Student: The target is a DUF5063 domain-containing protein from Porphyromonadaceae, possibly just one domain of it: MKETNAGSVYSPELIEFATVGVKFCALVEQAAAHRTTDFIDKASKVLPLLYLKTALLPPYEYSEEVDFVEEYITEESYEQVRSAVESLLGSYDSFLDARHSDMQYSDTPVGASIGECLADVYQQVGNLLGVVRQSNDRAIPQAIGRCLTYFGEYWGNRLLAAAGALHELRYSEVYRTWEEEERAED

The starting minibinder has 89 residues: ELTLEEEIEEIDELDEEIDEITGDTEESREKLTELFFRALRFLGTKFLALFIHRFLKKVKKKNIKFFGFDLAEILDELFDDDDFEELEN

Predicted structure:
Amino acid sequence: MKETNAGSVYSPELIEFATVGVKFCALVEQAAAHRTTDFIDKASKVLPLLYLKTALLPPYEYSEEVDFVEEYITEESYEQVRSAVESLLGSYDSFLDARHSDMQYSDTPVGASIGECLADVYQQVGNLLGVVRQSNDRAIPQAIGRCLTYFGEYWGNRLLAAAGALHELRYSEVYRTWEEEERAED
Amino acid sequence: ELTLEEEIEEIDELDEEIDEITGDTEESREKLTELFFRALRFLGTKFLALFIHRFLKKVKKKNIKFFGFDLAEILDELFDDDDFEELEN
């Protein structure tokens, strides 16, 4: 008998993931509509929540060789998110990944982009939500499985890297300067 | 994909069905689940985010245990109603 009872793949875990995931997608799609301080504050809070809700999804199996799962986030949509975040953050979009397992073999820190990290997360969240929107109940476990497999392999780390960089910005002197400028304009 | 006016109408229909739900029962939670995923299916991301905001407030007001610990309160504090007004314009 299938693991799902009452024919429902619409578990509480999926509902909560979708709730947070939609809020995250809306935030990054509309990054240009936010003040920089507001975006940093909201993103720094929603990313840990998204990480948790992703990690709590039912651990369905996924095999790239036998499972077909559609993708919904296009290269264009990815680039729109990446560039909107970069434009909003300006030079603060770039950060250095100071922890690297092979630092003894490299004198150069690994460069990273908050916009790229968030676009990577957006792609994965958006692809799962896209499958859920199609109302194909058989595809949903496979889509969750793919999402979780890639979460473990790479985009979980991209999420955490962005959250770390946004945390540093949130509690930085430049953030306080931006807040002071916003109050002076009021 | 729905037009702006059709999305507003779908939100209003969903809100009416939510308003009819009473009591913290398994039947109520199943109906709320159906409404949540209907919204997910038919609303674009911008309107869906706004619907979810209103949905969270209504579920809290009705005192129905639909979400896990404090999720509704956390999200309600992170985002505000002004986003919905922009969509309507």
């Amino acid at each position: 008998m299938k693991e799902t009872n009452a024919g429902s793949v619409y578990s509480p875990e999926l509902i909560e993931f979708a709730t947070v995931g939609v809020k995250f997608c809306a935030l990054v799609e509309q990054a240009a509509a936010h003040r920089t301080t507001d975006f940093i504050d909201k993103a720094s809070k929603v990313l840990p929540l998204l990480y948790l809700k992703t990690a709590l999804l039912p651990p369905y199996e996924y095999s790239e060789e036998v499972d077909f799962v559609e993708e919904y986030i296009t290269e264009e949509s990815y680039e729109q998110v990446r560039s909107a975040v970069e434009s909003l953050l300006g030079s603060y979009d770039s950060f250095l990944d100071a922890r690297h397992s092979d630092m003894q073999y490299s004198d150069t820190p690994v460069g990273a982009s908050i916009g790229e990290c968030l676009a990577d997360v957006y792609q994965q969240v958006g692809n799962l939500l896209g499958v859920v929107r199609q109302s194909n109940d058989r595809a949903i476990p496979q889509a969750i499985g793919r999402c979780l497999t890639y979460f473990g392999e790479y985009w979980g780390n991209r999420l955490l890297a962005a959250a770390g960089a946004l945390h540093e910005l949130r509690y930085s002197e430049v953030y306080r300067t931006w807040e002071e400028e916003e109050r002076a304009e009021d | 994909e729905l037009t702006l006016e059709e999305e507003i109408e779908e939100i209003d229909e969903l809100d009416e069905e939510i308003d009819e739900i009473t009591g913290d029962t398994e039947e109520s939670r199943e109906k709320l689940t159906e409404l949540f995923f209907r919204a997910l299916r038919f609303l674009g991301t911008k309107f869906l985010a706004l619907f979810i905001h209103r949905f969270l407030k209504k579920v809290k007001k009705k005192n129905i245990k639909f979400f896990g610990f404090d999720l509704a309160e956390i999200l309600d504090e992170l985002f505000d109603d002004d986003d919905f007004e922009e969509l309507e314009n």

Where do they meet?

Tutor: On a mostly helical target surface. Ile15, Ala18, Val22 and Leu49 offer nonpolar patches, alongside Glu16, Thr19 and the positively charged Lys23, Lys42, Lys45 and Arg133. All structures and binding changes here are computed predictions, not measurements. Each candidate is compared with the parent sequence, the best design up to that point, and every swap is in the binder.

Student: What does p.Leu78Ile do? In helix 4, Leu78 rests against target Lys45.

Tutor: It gives a predicted gain and enters the parent sequence. Ile78 reaches both Lys42 and Lys45 of the target, and binder Phe79 adds a contact with target Val46. Branching nearer the backbone may fit the lysines' nonpolar stems better.

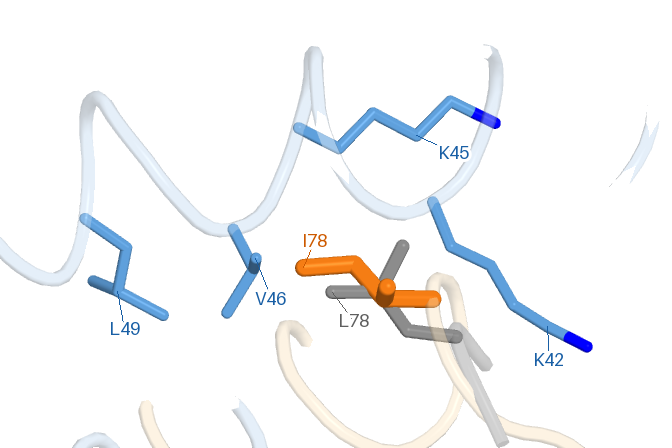
The p.Leu78Ile swap near target Lys42, Lys45 and Val46, with the old side chain gray, the new one orange and target residues blue. Dashes in these pictures mark polar contacts in a single prediction; the text follows the consensus of the predictions, so the two can differ.

Student: And p.Leu40Tyr/p.Leu56Glu/p.Leu71Gly/p.Phe79Gln? On the target, Leu40 touches Arg133 and makes a backbone hydrogen bond to it, Leu56 meets Thr19, Leu71 meets Glu16 and Leu49, and Phe79 meets Lys23, Lys42 and Val46.

Tutor: Predicted affinity is far lower, and no reliable binding arrangement emerges. Disturbing so many nonpolar contacts at once is probably too much, though no single swap can be blamed.

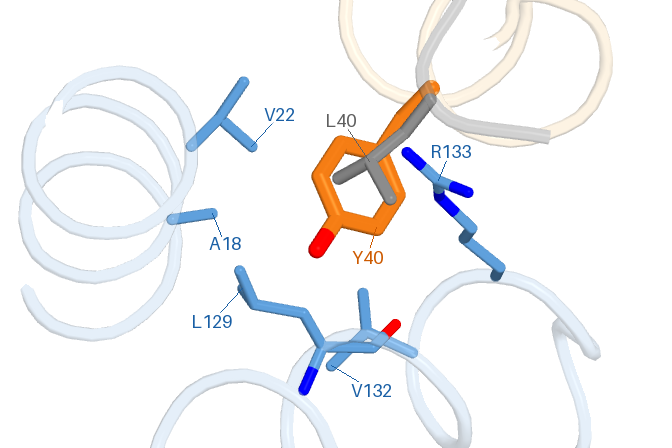
The p.Leu40Tyr swap near target Val22, Val132 and Arg133.

Student: Loop residue Phe67 lies against target Glu16. What about p.Phe67Tyr?

Tutor: That is a poorer predicted binder, although Tyr67 keeps Glu16 and both touches and hydrogen-bonds to target Thr19. Perhaps the bond does not repay taking the hydroxyl out of water.

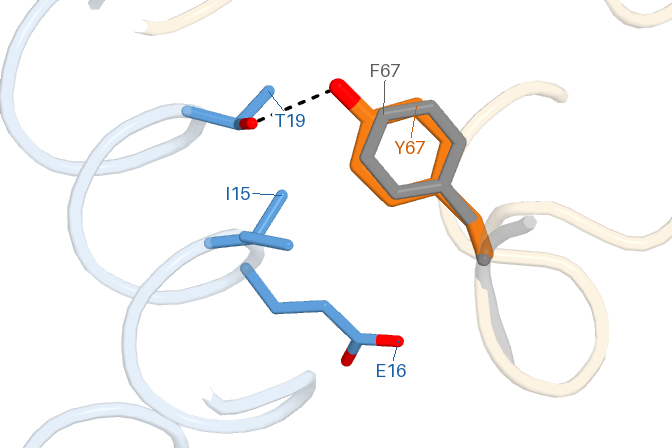
The p.Phe67Tyr swap near target Ile15, Glu16 and Thr19.

Student: How does p.Arg41His fare? Arg41, in helix 2, only grazes target Arg133 and Ser135.

Tutor: The modelled interaction gets weaker. His41 hydrogen-bonds to the backbone of Arg133, so the contacts alone do not explain it. Arginine's reach may matter here.

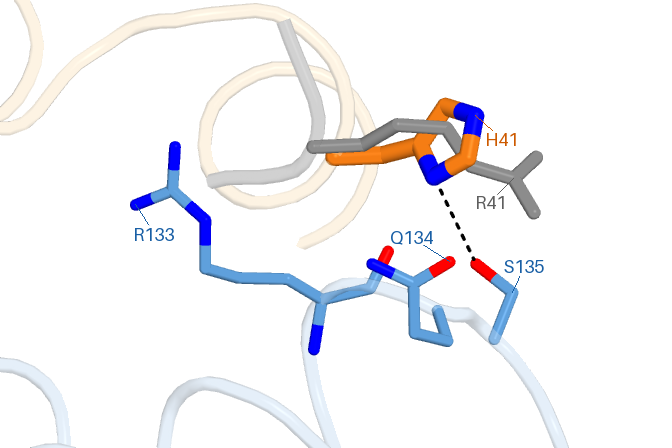
The p.Arg41His swap near target Arg133 and Ser135.

Student: Next door, Leu40 has side-chain contact and a backbone hydrogen bond with target Arg133. What happens with p.Leu40Val?

Tutor: Predicted affinity is higher, so Val40 is kept. The hydrogen bond survives while the packing goes. A smaller side chain may let the helix settle more comfortably.

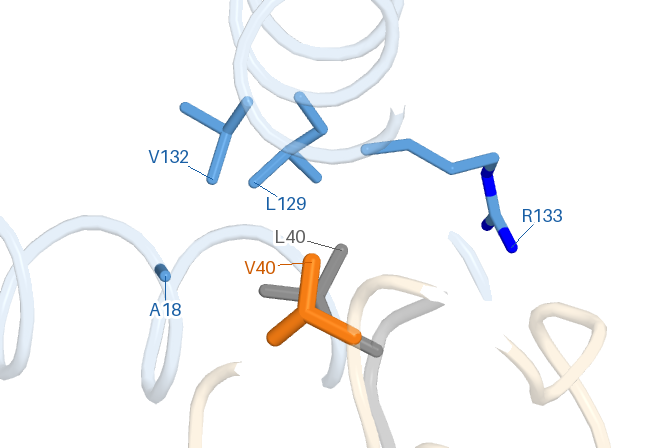
The p.Leu40Val swap near target Val132 and Arg133.

Student: And p.Ile52Val? In helix 3, Ile52 covers target Thr19 and Val22.

Tutor: A large predicted loss. Val52 holds Val22 but no longer reaches Thr19. Removing just one methyl group probably leaves a gap in a close-fitting patch.

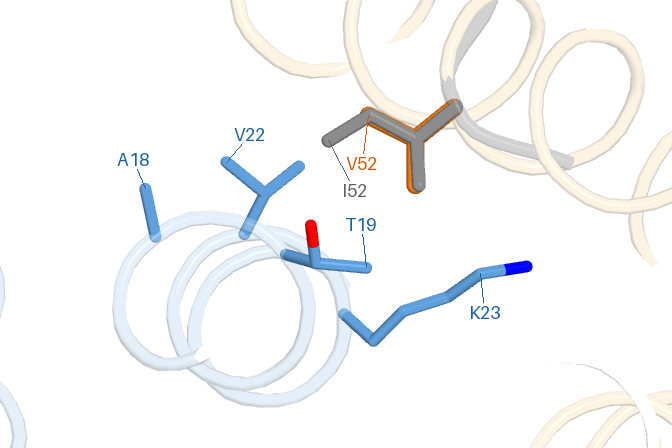
The p.Ile52Val swap near target Thr19 and Val22.

Student: Arg41 now hydrogen-bonds to target Ser135. What about p.Arg41Leu?

Tutor: The modelled interaction gets much weaker, with no dependable placement of the binder. Leucine's side chain cannot hydrogen-bond. Since histidine also falls short, this spot may need length as well as polarity.

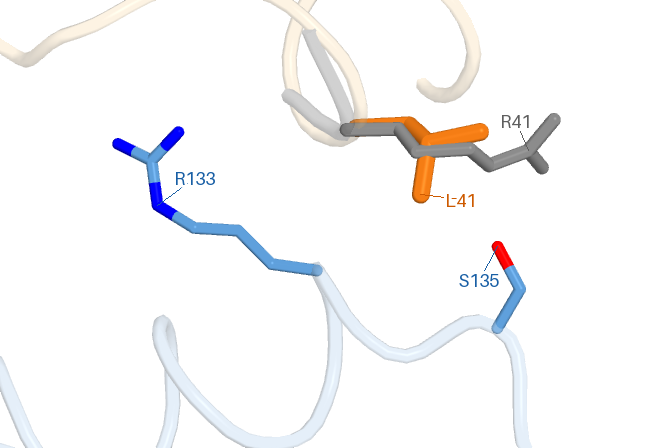
The p.Arg41Leu swap near target Arg133 and Ser135.

Student: Ile78 lies along target Lys42 and Lys45. Does p.Ile78Glu suit them?

Tutor: It makes a far poorer predicted binder. Glu78 touches only Lys42, without a salt bridge. Binder Phe79 loses target Lys42 and Val46, and binder Asp83 leaves the like-charged target Asp38. These lysines seem to serve position 78 as nonpolar surface more than as charges.

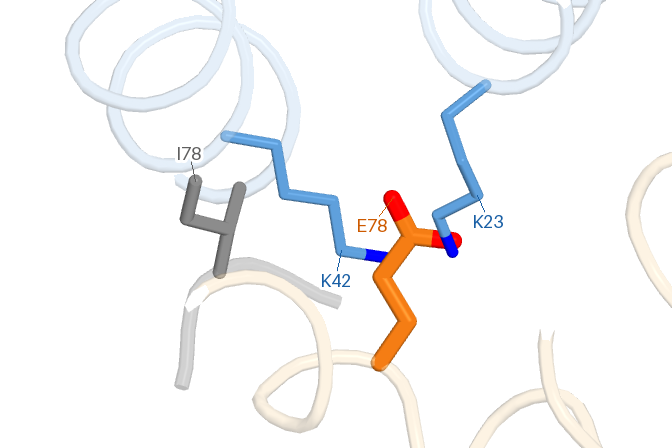
The p.Ile78Glu swap near target Lys23 and Lys42, with the old binder laid onto the new pose.

Student: What of p.Phe42Leu? Phe42, in helix 2, has no consistent contact with the target.

Tutor: The modelled interaction gets stronger, and Leu42 joins the parent sequence. It merely brushes target Arg133, but binder Arg41 now nestles against target Arg133 and Ser135. The benefit is probably indirect, through that neighbor.

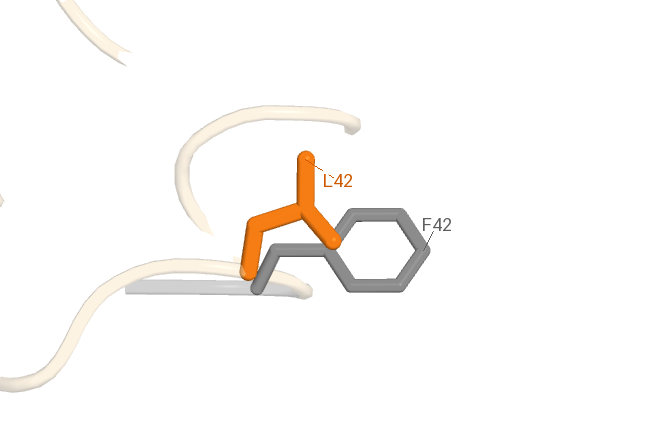
The p.Phe42Leu swap, with no target residue close enough to draw.

Student: Consider p.Phe36Trp/p.Leu42Ala/p.Ile52Glu/p.Asp83Gly. On the target, Phe36 covers Ile15, Ala18 and Thr19, Leu42 brushes Arg133, Ile52 covers Thr19 and Val22, and Asp83 forms a salt bridge with Lys42 near Asp38.

Tutor: Predicted affinity is much lower. Trp36 loses Ile15, Ala42 and Gly83 make no lasting contact, and binder Phe37 loses target Leu14, although binder Ala49 gains a backbone hydrogen bond to target Lys23. Glu52 keeps its partners but puts a charge against Val22. That could be costly, as could the lost salt bridge, but the effects cannot be separated.

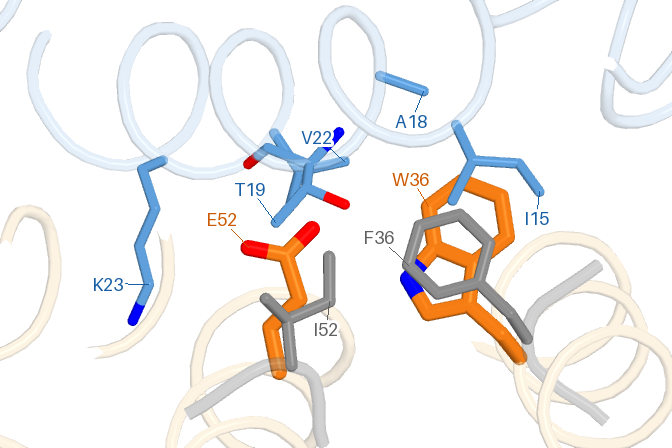
The p.Ile52Glu and p.Phe36Trp swaps near target Ile15, Ala18, Thr19 and Val22.

Student: Ile74, in helix 4, hardly reaches target Leu49. How about p.Ile74Gln?

Tutor: It brings a predicted loss, even though Gln74 makes fuller contact with Leu49. A polar amide may be a poor partner for leucine, or may support the binder's own packing less well.

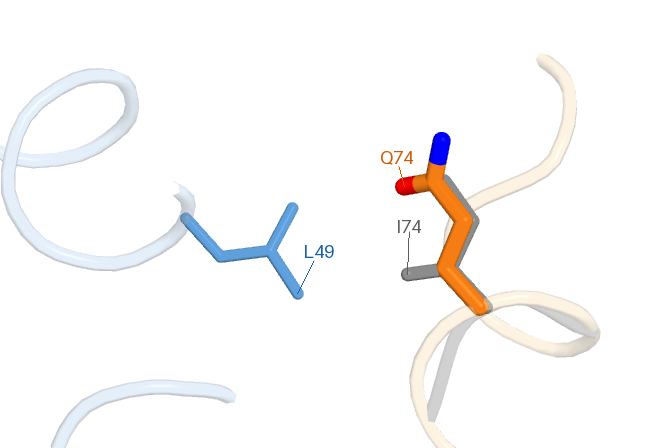
The p.Ile74Gln swap near target Leu49.

Student: And p.Phe79Met, where the loop's ring sits against target Lys23, Lys42 and Val46?

Tutor: That candidate is a poorer predicted binder. Met79 keeps the same partners, but binder Ile78 loses target Lys42. A broad, rigid ring probably organizes this patch better than a flexible chain.

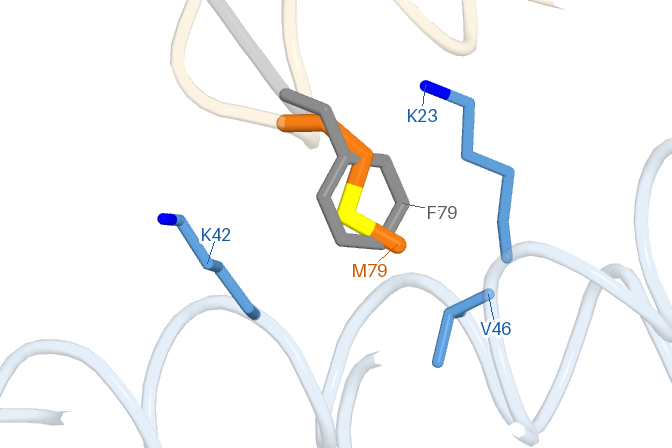
The p.Phe79Met swap near target Lys23, Lys42 and Val46.

Student: Leu48, in helix 3, leans on target Val22. What does p.Leu48Tyr do?

Tutor: The predicted loss is large, and the complex has no trustworthy pose. There is probably too little room for a bulky ring with a polar tip.

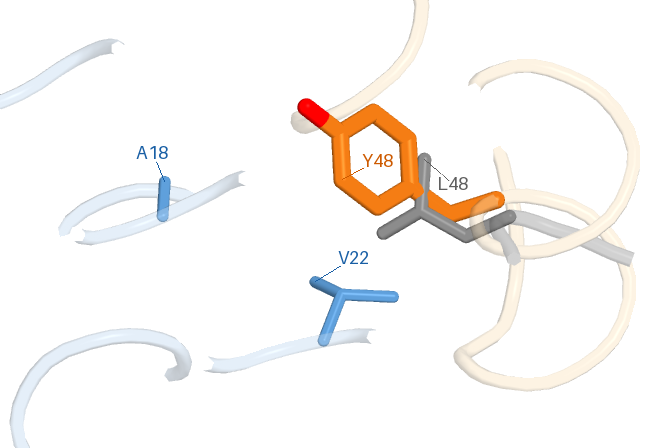
The p.Leu48Tyr swap near target Ala18 and Val22.

Student: What about p.Phe37Leu/p.Arg41Gln/p.Ile52Val/p.Phe67Lys? On the target, Phe37 spans Tyr10, Leu14, Ile15 and Val132. Arg41 hydrogen-bonds to Tyr10 and Ser135 and rests on Arg133 and Ser135. Ile52 covers Thr19 and Val22, and Phe67 meets Glu16.

Tutor: The modelled interaction gets far weaker. Leu37 retains only Tyr10, while Gln41 keeps Arg133 and the Ser135 bond but loses Tyr10. Val52 just skims its patch and Lys67 shifts to target Pro12, though binder Val40 picks up target Val132 and Arg133. Val52 alone already gives a large predicted loss, so the others' share is unclear.

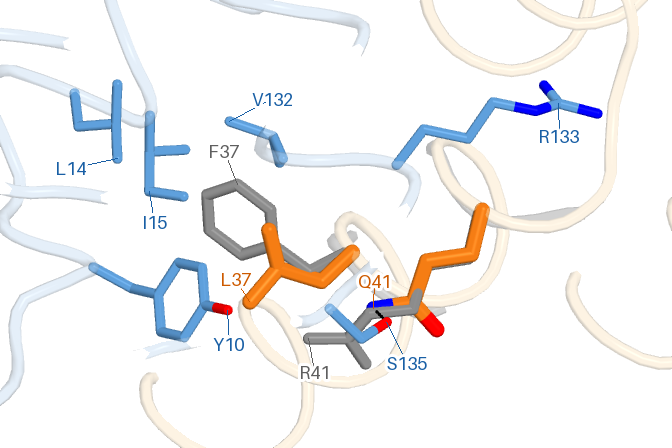
The p.Arg41Gln and p.Phe37Leu swaps near target Tyr10, Leu14, Val132, Arg133 and Ser135.

Student: And p.Phe37Met by itself, replacing that helix 2 ring against target Tyr10, Leu14, Ile15 and Val132?

Tutor: Predicted affinity is lower. Like Leu37, Met37 touches only Tyr10, which suggests that spanning this pocket takes the width of a ring.

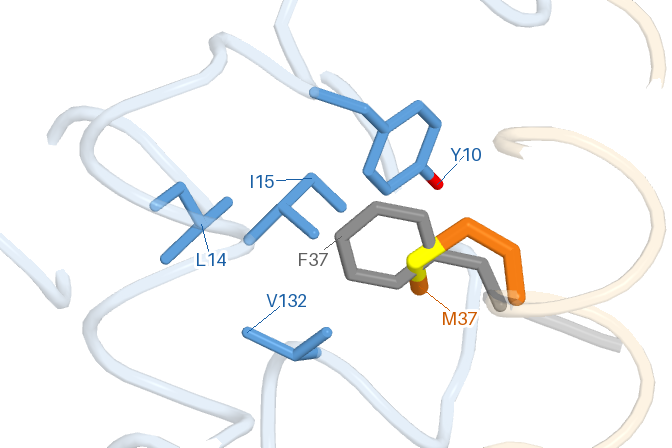
The p.Phe37Met swap near target Tyr10, Leu14, Ile15 and Val132.

Student: Phe84, in helix 5, touches target Lys23. How does p.Phe84Ile fare?

Tutor: Predicted affinity is essentially unchanged, and the parent sequence stays. Ile84 has no regular target contact. Binder Leu75 loses target Leu49, and binder Asp83 loses both its salt bridge and its like-charged neighbor, while binder Ala49 gains a backbone hydrogen bond to target Lys23. These shifts may roughly cancel.

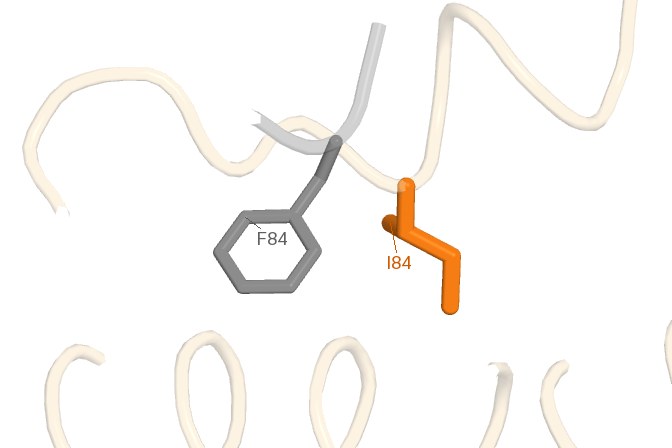
The p.Phe84Ile swap, with the old binder laid onto the new pose and no target residue close enough to draw.

Student: What about p.Ala49Glu? In helix 3, Ala49 lightly touches target Val22, Lys23 and Ala26.

Tutor: The result is a predicted loss. Glu49 presses against Lys23 and Ala26 and forms a salt bridge with Lys23, which binder Leu75 now touches too. However, binder Lys46 loses target Gln30. The extra bulk may nudge the helix, or partly burying the charge may cost more than the bridge returns.

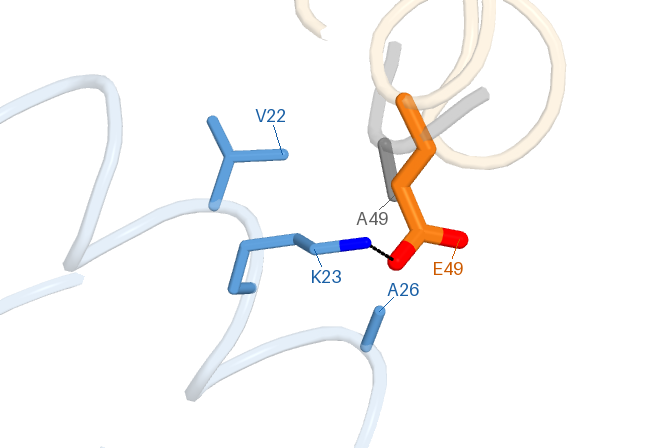
The p.Ala49Glu swap near target Val22, Lys23 and Ala26.

Student: And p.Phe47Val/p.Arg54Lys/p.Phe55Leu/p.Phe69Glu? Position 69 is in a loop, the others are in helix 3, and none consistently touches the target.

Tutor: This is a better predicted binder and becomes the parent sequence. The new residues also stay clear of the target, while target Thr19 gains binder Phe67 and loses binder Phe36 and Leu56. The binder's own packing may adjust, but the contacts give no clear explanation, and no one swap earns the credit.

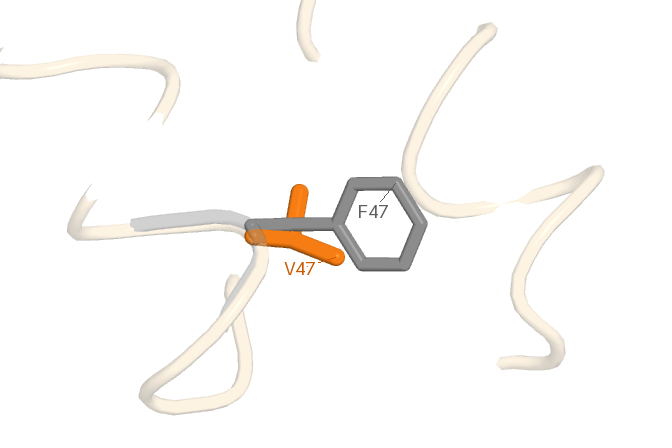
The p.Phe47Val swap, with no target residue close enough to draw.

Student: Which design is best overall?

Tutor: That one, carrying p.Leu40Val/p.Phe42Leu/p.Phe47Val/p.Arg54Lys/p.Phe55Leu/p.Phe69Glu/p.Leu78Ile. Its predicted affinity is far higher than the start's, and its interface is modelled with confidence. Its sequence is: ELTLEEEIEEIDELDEEIDEITGDTEESREKLTELFFRAVRLLGTKVLALFIHKLLKKVKKKNIKFFGEDLAEILDEIFDDDDFEELEN

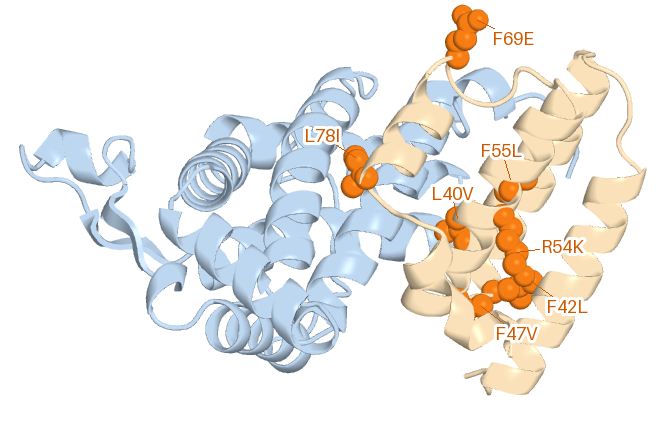
The final complex, with the target pale blue, the binder pale orange and side chains that differ from the start as orange spheres.

Student: So what does this target want from a binder?

Tutor: The predictions favor closely fitted nonpolar side chains: Phe37 in the target pocket formed by Tyr10, Leu14, Ile15 and Val132, Leu48 and Ile52 over target Val22, and Ile78 and Phe79 along the target's lysine stems. Beside target Arg133, they favor a compact Val40 that keeps its backbone hydrogen bond, a long, polar Arg41, and leucine over phenylalanine at 42. Binder Phe36 and Leu71 also line the modelled interface, though neither is tested alone.

They argue against shrinking binder position 52, enlarging 48, giving up the rings at 37 and 79, or adding polarity at 67 and 74. Glutamate at 49 or 78 is also disfavored despite the nearby lysines. On this surface, fit appears to count for more than an extra hydrogen bond or salt bridge.